Mutations in a nanobody designed against Gaiella occulta FlgN

The target was the FlgN protein from Gaiella occulta.

Target sequence: MGQDVSAAALAGHLASQVELQRKLLSLAHAEEEALRRGDLRALRTITAEQEGAVLDGARLERARADEALRLCEQLGLGPDASAAELAAALPGDEGDGLEQAAAELRALVAELLDLNRRNRSLIEQELGTIDHLVRGVILGQASRTDDARALPPAPPRLVDREA

Starting nanobody, numbered sequentially along its chain: QVQLVESGGGLVQAGGSLRLSCAASGFILGDGVLRWYRQAPGKEREWVAAILASGDRGYYADSVKGRFTISRDNAKNTVYLQMNSLKPEDTAVYYCNVSQTDPLYRFHKYWGQGTQVTVSA

Computed backbone of the complex, before any changes:
């Protein structure tokens, strides 16, 4: 009874993490599309949603960690036991939900990391392009004027700001 | 493609011992969980023991603690169940089960076809 409730509770927290990662993956796909079309307003909205999801993730991780620690103590395992270790220590198939949720979470995180790496590369390309354009304008203006007190405007941030 | 084949079952007198083997073919590595189940006639399948593919600690149902030992030999891709002090109540078809995540992060469960253990009074 108590072990069944604890394992089910942990599986529930992992399922919530899976849904959060699905949301983050959806936001990362929307981010990629917005970067490709230069839609800075969409990027601002997406970034705000991503920040909210990060805060939700911290709450979900605390709940998961608390329940996992409780289950580890009940099963006589170290506090860092993996989902597979917890599943092995549980009777019968009581750990199947944990194993399945952990596997799904790993797959989503791997996909998200790949997509975030690609999006970071797109942002870095945009920042490099803007930096070259700003330097060209500044150097051209400075070359045509003898007044060194003319100050250029601060360069814009590439994608996280409304233009 | 992963296939599990149990062996080592048979007829034994109460108080005797048997060693069951579960040989895997296809390929099983990583963070899998290997389990033994049993099913007596007219009863539901019952979990008996578990071990991580990557670990040495066995976990047991209360009904078999102290009498059964689960172990593994990863070089042979085989899981064992040493059954000592057997009782007529241990009579059942014994099944091997593996659950694991493949390198593409897909979760799989595999079952063997079972081996009969009969313990006579």
């Amino acid at each position: 009874m108590g072990q069944d409730v604890s394992a089910a509770a942990l599986a529930g927290h992992l399922a919530s993490q899976v849904e959060l990662q699905r949301k983050l993956l959806s936001l990362a796909h929307a981010e990629e599309e917005a970067l490709r079309r230069g839609d800075l307003r969409a990027l601002r909205t997406i970034t705000a949603e991503q920040e909210g999801a990060v805060l939700d993730g911290a709450r979900l991780e605390r709940a998961r960690a608390d329940e996992a620690l409780r289950l580890c103590e009940q099963l006589g395992l170290g506090p860092d036991a993996s989902a597979a270790e917890l599943a092995a220590a549980l009777p019968g198939d009581e750990g199947d939900g944990l194993e399945q949720a952990a596997a799904e979470l790993r797959a989503l995180v791997a996909e998200l990391l790949d997509l975030n790496r690609r999006n970071r590369s797109l942002i870095e390309q945009e920042l490099g392009t803007i930096d070259h354009l700003v330097r060209g304008v500044i150097l051209g203006q400075a070359s045509r004027t003898d007044d060194a007190r003319a100050l250029p405007p601060a360069p814009p941030r590439l994608v996280d700001r409304e233009a | 493609q992963v296939q599990l084949v149990e062996s080592g079952g048979g007829l034994v007198q109460a108080g005797g011992s048997l060693r069951l083997s579960c040989a895997a073919s296809g390929f099983i590595l990583g963070d899998g969980v290997l389990r033994w189940y049993r099913q007596a006639p007219g009863k539901e399948r019952e979990w008996v023991a578990a071990i991580l593919a990557s670990g040495d600690r066995g976990y047991y149902a209360d009904s078999v603690k102290g009498r059964f030992t689960i172990s593994r030999d990863n070089a042979k891709n085989t899981v064992y169940l040493q059954m000592n002090s057997l009782k007529p109540e241990d009579t059942a078809v014994y099944y091997c089960n593996v659950s694991q995540t493949d390198p593409l992060y897909r979760f799989h469960k595999y079952w063997g076809q079972g081996t009969q253990v009969t313990v006579s009074a």

All structures and binding changes described here were predicted by a computational model, not observed experimentally.

The V33A mutation in the binder's CDR1 was predicted to make binding much weaker than in the starting design. Val33 had rested against target Ala84 and Ala88, and the variant could not be docked reliably. Alanine was probably too short to reach these small helical side chains.

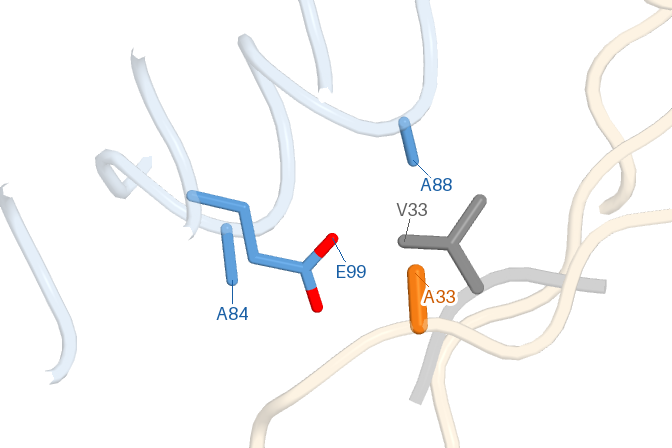
V33A near target Ala84, Ala88 and Glu99, with the old side chain gray, the new one orange and target residues blue. Throughout, dashed lines are the polar contacts of just the one model drawn; the text goes by what most predictions agree on, which may be fewer bonds.

With S99K in CDR3, computed binding went down sharply. Binder Ser99 had hydrogen-bonded to target Glu99, whereas lysine gave no dependable binding mode. Its charge complemented the glutamate, so its length may have been the difficulty.

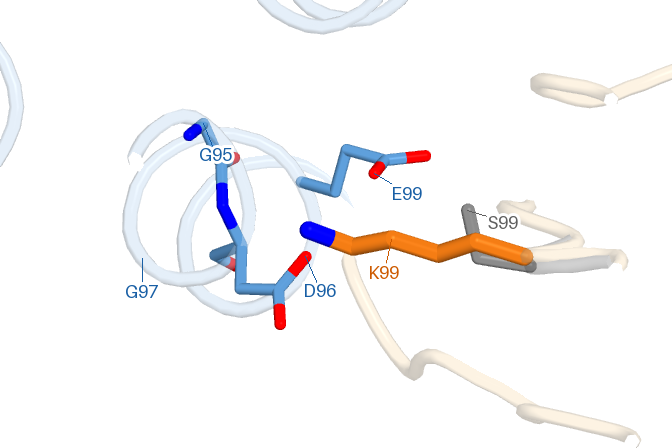
S99K overlaid on the earlier pose, near target Asp96 and Glu99.

The CDR3 variant T101V was predicted to bind much more tightly and became the current lead. Both side chains touched target Ala103, and exchanging a hydroxyl for a methyl group plausibly suited that nonpolar spot. Binder Tyr105 now also reached Ala103, and binder Lys109 paired with target Asp93. The gain came despite lost salt bridges from binder Asp31 and Arg35 to target Arg106 and Glu99, respectively.

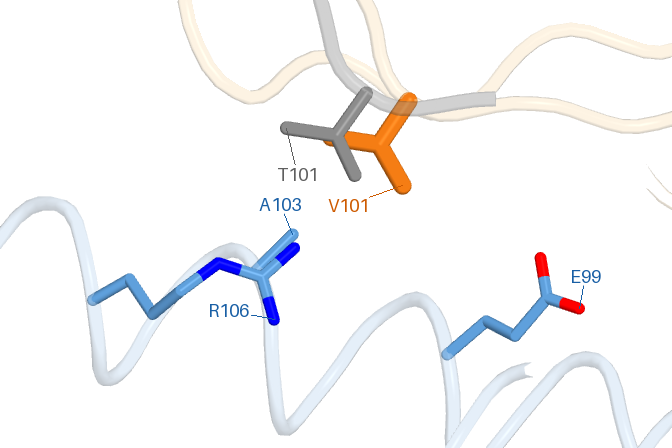
T101V beside target Glu99, Ala103 and Arg106.

Predicted binding was weaker with Y105I, also in CDR3. Tyrosine had covered target Ala103, Arg106 and Ala107, while isoleucine lay against Glu104, Ala107 and Leu108 and made a backbone hydrogen bond to target Arg22. Binder Asp31 recovered its salt bridge, but binder Arg57 and Tyr59 lost target Gly76 and Leu77, respectively. Such scattered changes suggested that the whole nanobody had shifted.

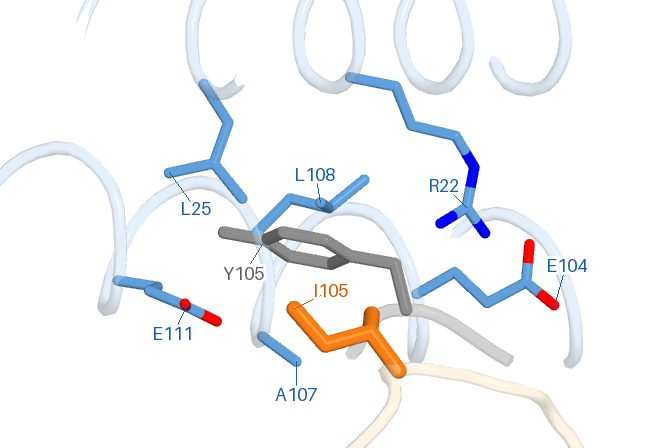
Y105I with the old binder overlaid on the new pose, near target Arg22, Glu104, Ala107 and Leu108.

Combining V101L, F107Y and K109R in CDR3 made predicted binding much weaker. In the current lead, Val101 met target Ala103, Phe107 lay across target Asp96, Glu99 and Gln100, and Lys109 formed salt bridges with target Asp93 and Asp96. No reliable complex emerged. The larger side chains may have crowded the helix, but their effects could not be separated.

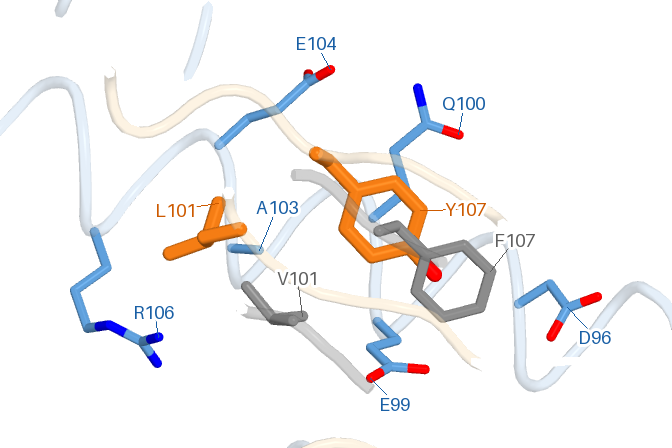
F107Y and V101L near target Asp96, Glu99, Gln100 and Ala103.

A variant carrying D31E in CDR1 and Y59D in CDR2 was predicted to bind far more weakly, and its placement was uncertain. Binder Asp31 had only grazed the target, whereas Tyr59 had covered target Leu77, Ala88 and Ala89. A carboxylate would be a poor partner for that nonpolar patch, although Y59D was not tested alone.

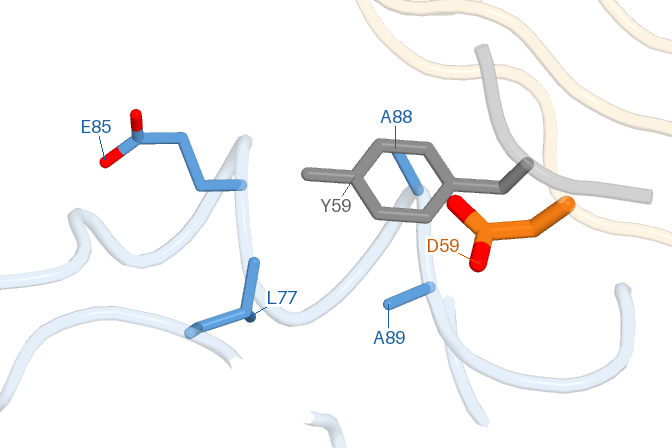
Y59D beside target Leu77, Glu85, Ala88 and Ala89.

Computed binding went down steeply for D31E, Y59L and Y105H, spread over all three CDRs. The model found no convincing orientation. Leucine kept binder position 59 nonpolar, but the variant gave up the tyrosines that had lain on the target's Ala88 and Ala107 patches, which may together have cost too much packing.

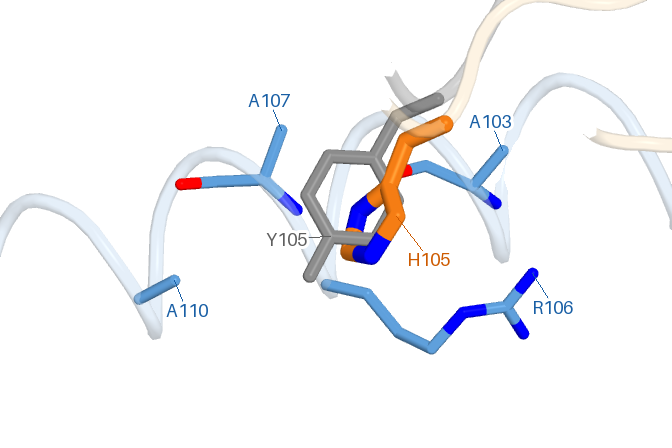
Y105H overlaid on the earlier pose, near target Ala103, Arg106 and Ala107.

With L29S and G32A in CDR1, predicted binding was stronger, and both mutations joined T101V in the current lead. Neither position contacted the target consistently before or after. Binder Tyr37 and Tyr105 lost their packing against target Gly92 and Ala103, respectively, so the contacts did not explain the gain. An effect on loop shape was possible, since alanine restricts a backbone more than glycine does.

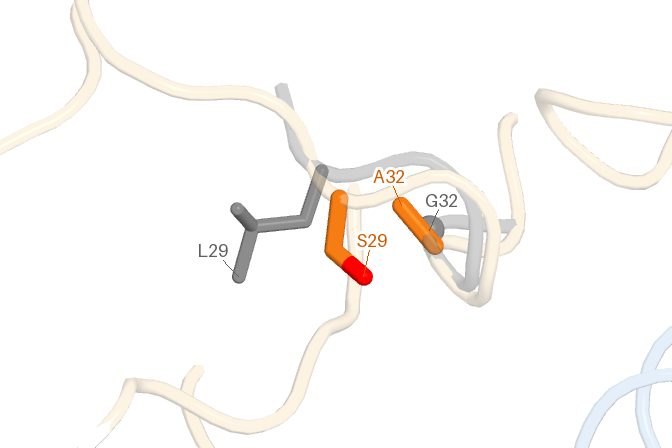
L29S and G32A, with no target residue near enough to be drawn.

The variant combining L52D and R57Q in CDR2 with Y105R in CDR3 was predicted to bind much more weakly. Binder Leu52 had leaned on target Ala84 and Glu85, and aspartate put a negative charge beside that glutamate. Binder Arg105 still touched target Ala107 but sat near the positive Arg106, while binder Gln57 lacked the former hydrogen bond to the target's Gly76 backbone. Repulsion and the lost bond could each have contributed.

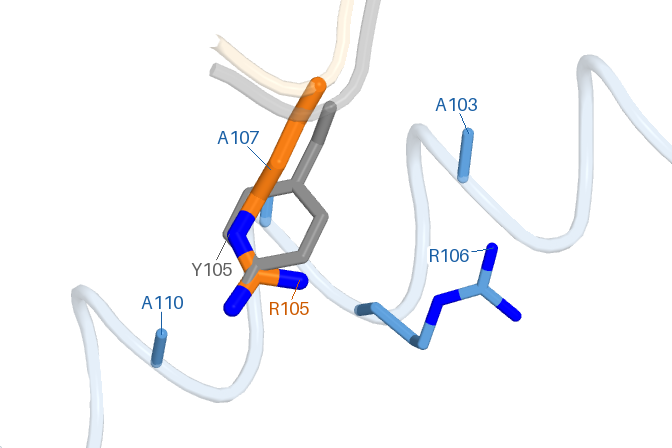
Y105R beside target Ala103, Arg106, Ala107 and Ala110.

Together, D31E, Y59D and Y105I sent computed binding far down. No trustworthy structure showed what replaced the packing of binder Tyr59 and Tyr105. The result agreed with the earlier predicted losses for the D31E and Y59D pair and for Y105I alone.

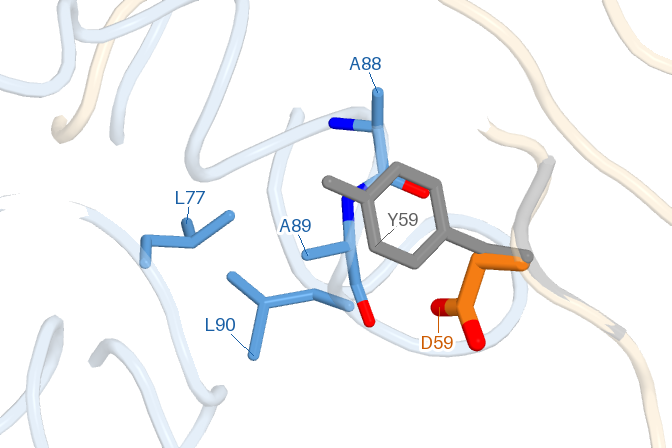
Y59D overlaid on the earlier pose, near target Leu77, Ala88 and Ala89.

G30S in CDR1 and D56S in CDR2 left predicted binding essentially unchanged, and the current lead was retained. Neither the old nor the new residues engaged the target steadily, which probably accounted for the tolerance.

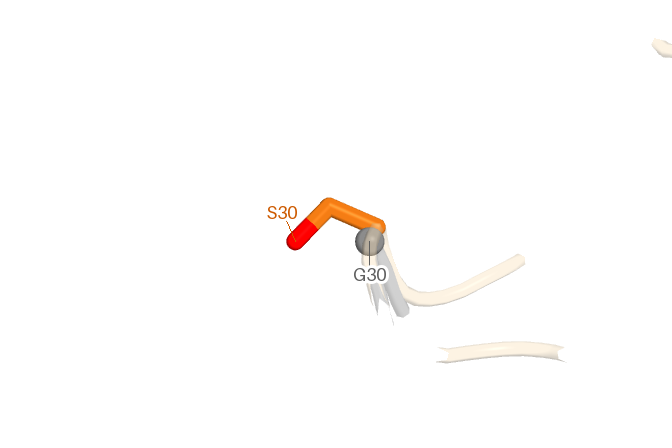
G30S, with no target residue close enough to be shown.

The CDR3 variant Y105S was predicted to bind about as tightly as the current lead and was not adopted. Serine touched target Ala103 instead of Arg106 and Ala107, and framework Tyr37 of the binder regained its packing on target Gly92. The aromatic ring thus appeared dispensable, and its absence alone was unlikely to explain the isoleucine result.

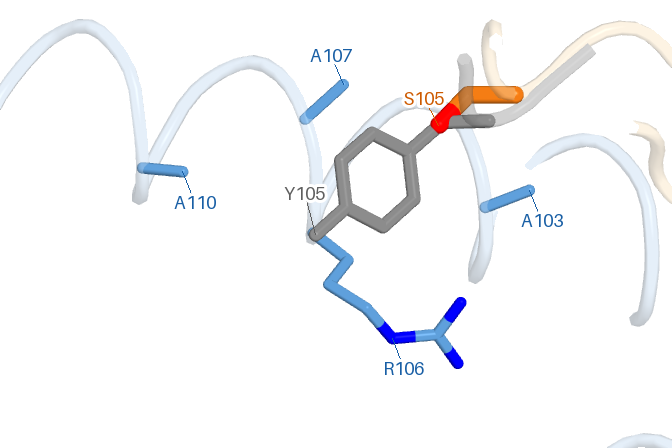
Y105S near target Ala103, Arg106 and Ala107.

Predicted binding was much weaker with L52P and R57P in CDR2 plus S99L in CDR3. The original residues had supplied packing against target Ala84 and Glu85 and hydrogen bonds to Gly76 and Glu99, and the variant had no well-defined position. The prolines may have distorted CDR2, and a leucine side chain could not supply serine's hydrogen bond.

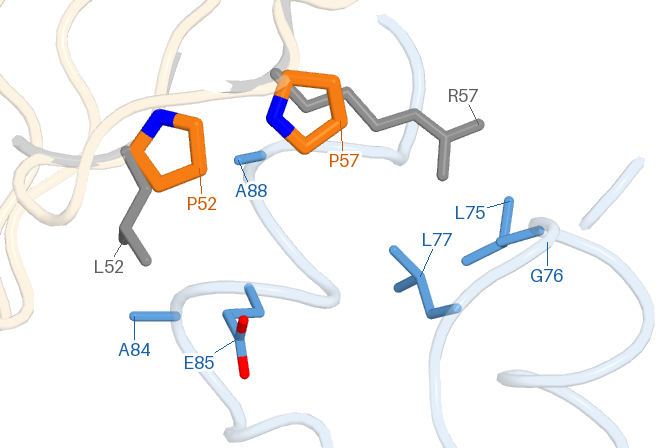
R57P and L52P overlaid on the earlier pose, near target Gly76, Ala84 and Glu85.

For A50G and I51D in CDR2 with V101F in CDR3, computed binding went down greatly, and the complex could not be modelled with confidence. Binder Ala50 had sat against target Ala88, which Ile51 only brushed. Removing that methyl group, charging a probably inward-facing position and placing a bulky ring against target Ala103 were all plausible causes.

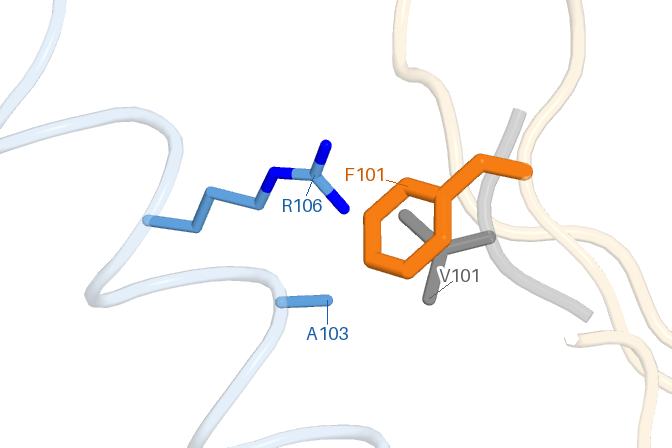
V101F beside target Ala103 and Arg106.

A variant with V33I in CDR1 and V101T and K109H in CDR3 was predicted to bind more weakly. Binder Ile33 kept target Ala88 but traded Ala84 for Ala87 and Glu99. Binder Thr101 scarcely reached target Ala103, and His109 hydrogen-bonded to target Asp96 in place of lysine's salt bridges. Reversing T101V probably contributed, though the other mutations were not isolated.

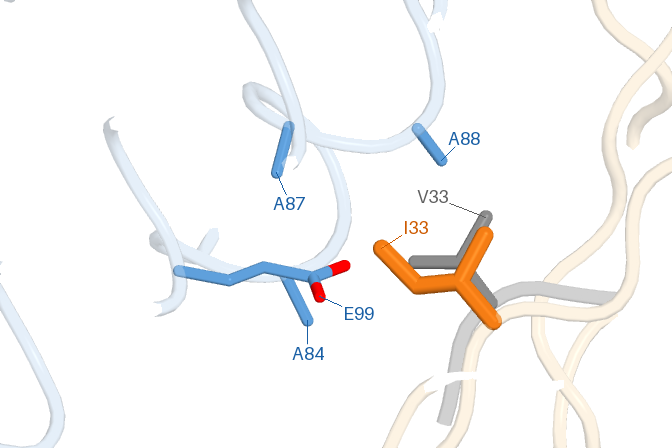
V33I near target Ala84, Ala87, Ala88 and Glu99.

Computed binding went up with G30S in CDR1 and L52H and D56S in CDR2, and this variant became the current lead. The serines made no lasting target contact and had been neutral as a pair, which pointed to L52H, at least in their company. Histidine kept leucine's packing against target Ala84 and Glu85, and binder Asp31 gained a hydrogen bond to target Ser82. A polar ring may have suited this partly charged surface better than leucine did.

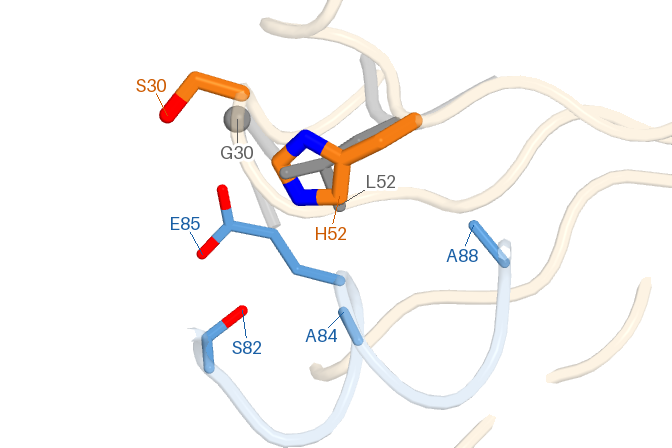
L52H and G30S, shown with target Ser82, Ala84, Glu85 and Ala88.

The best design overall carried L29S, G30S, G32A, L52H, D56S and T101V. It was predicted to bind much more tightly than the starting nanobody, with a confidently modelled interface.

Final sequence: QVQLVESGGGLVQAGGSLRLSCAASGFISSDAVLRWYRQAPGKEREWVAAIHASGSRGYYADSVKGRFTISRDNAKNTVYLQMNSLKPEDTAVYYCNVSQVDPLYRFHKYWGQGTQVTVSA

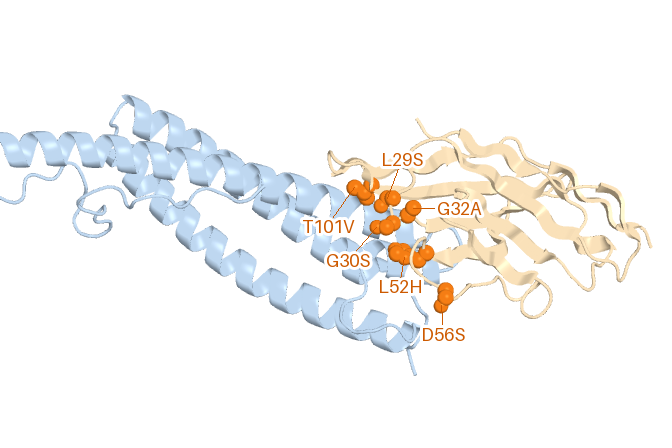
The final complex, with the target pale blue, the binder pale orange and side chains that differ from the start as orange spheres.

Overall, the predictions favored close nonpolar packing against the target's helical alanines. The clearest evidence was for binder Val33 on target Ala84 and Ala88 and binder Val101 on target Ala103. In the binder, Trp47, Ala50, Tyr59 and Phe107 supplied further packing, though none was varied alone, and histidine was preferred at position 52. Polar contacts joined binder Asp31 to target Ser82, binder Arg35 and Arg57 to the target backbone, and binder Ser99 and Lys109 to the acidic target residues Glu99 and Asp96.

The predictions disfavored alanine at binder position 33, lysine at 99, threonine at 101 and isoleucine at 105, where tyrosine and serine both served. Less certainly, because these mutations came in combinations, they argued against larger residues at 101, replacement of Tyr59, prolines in CDR2, and like charges beside target Glu85 or Arg106.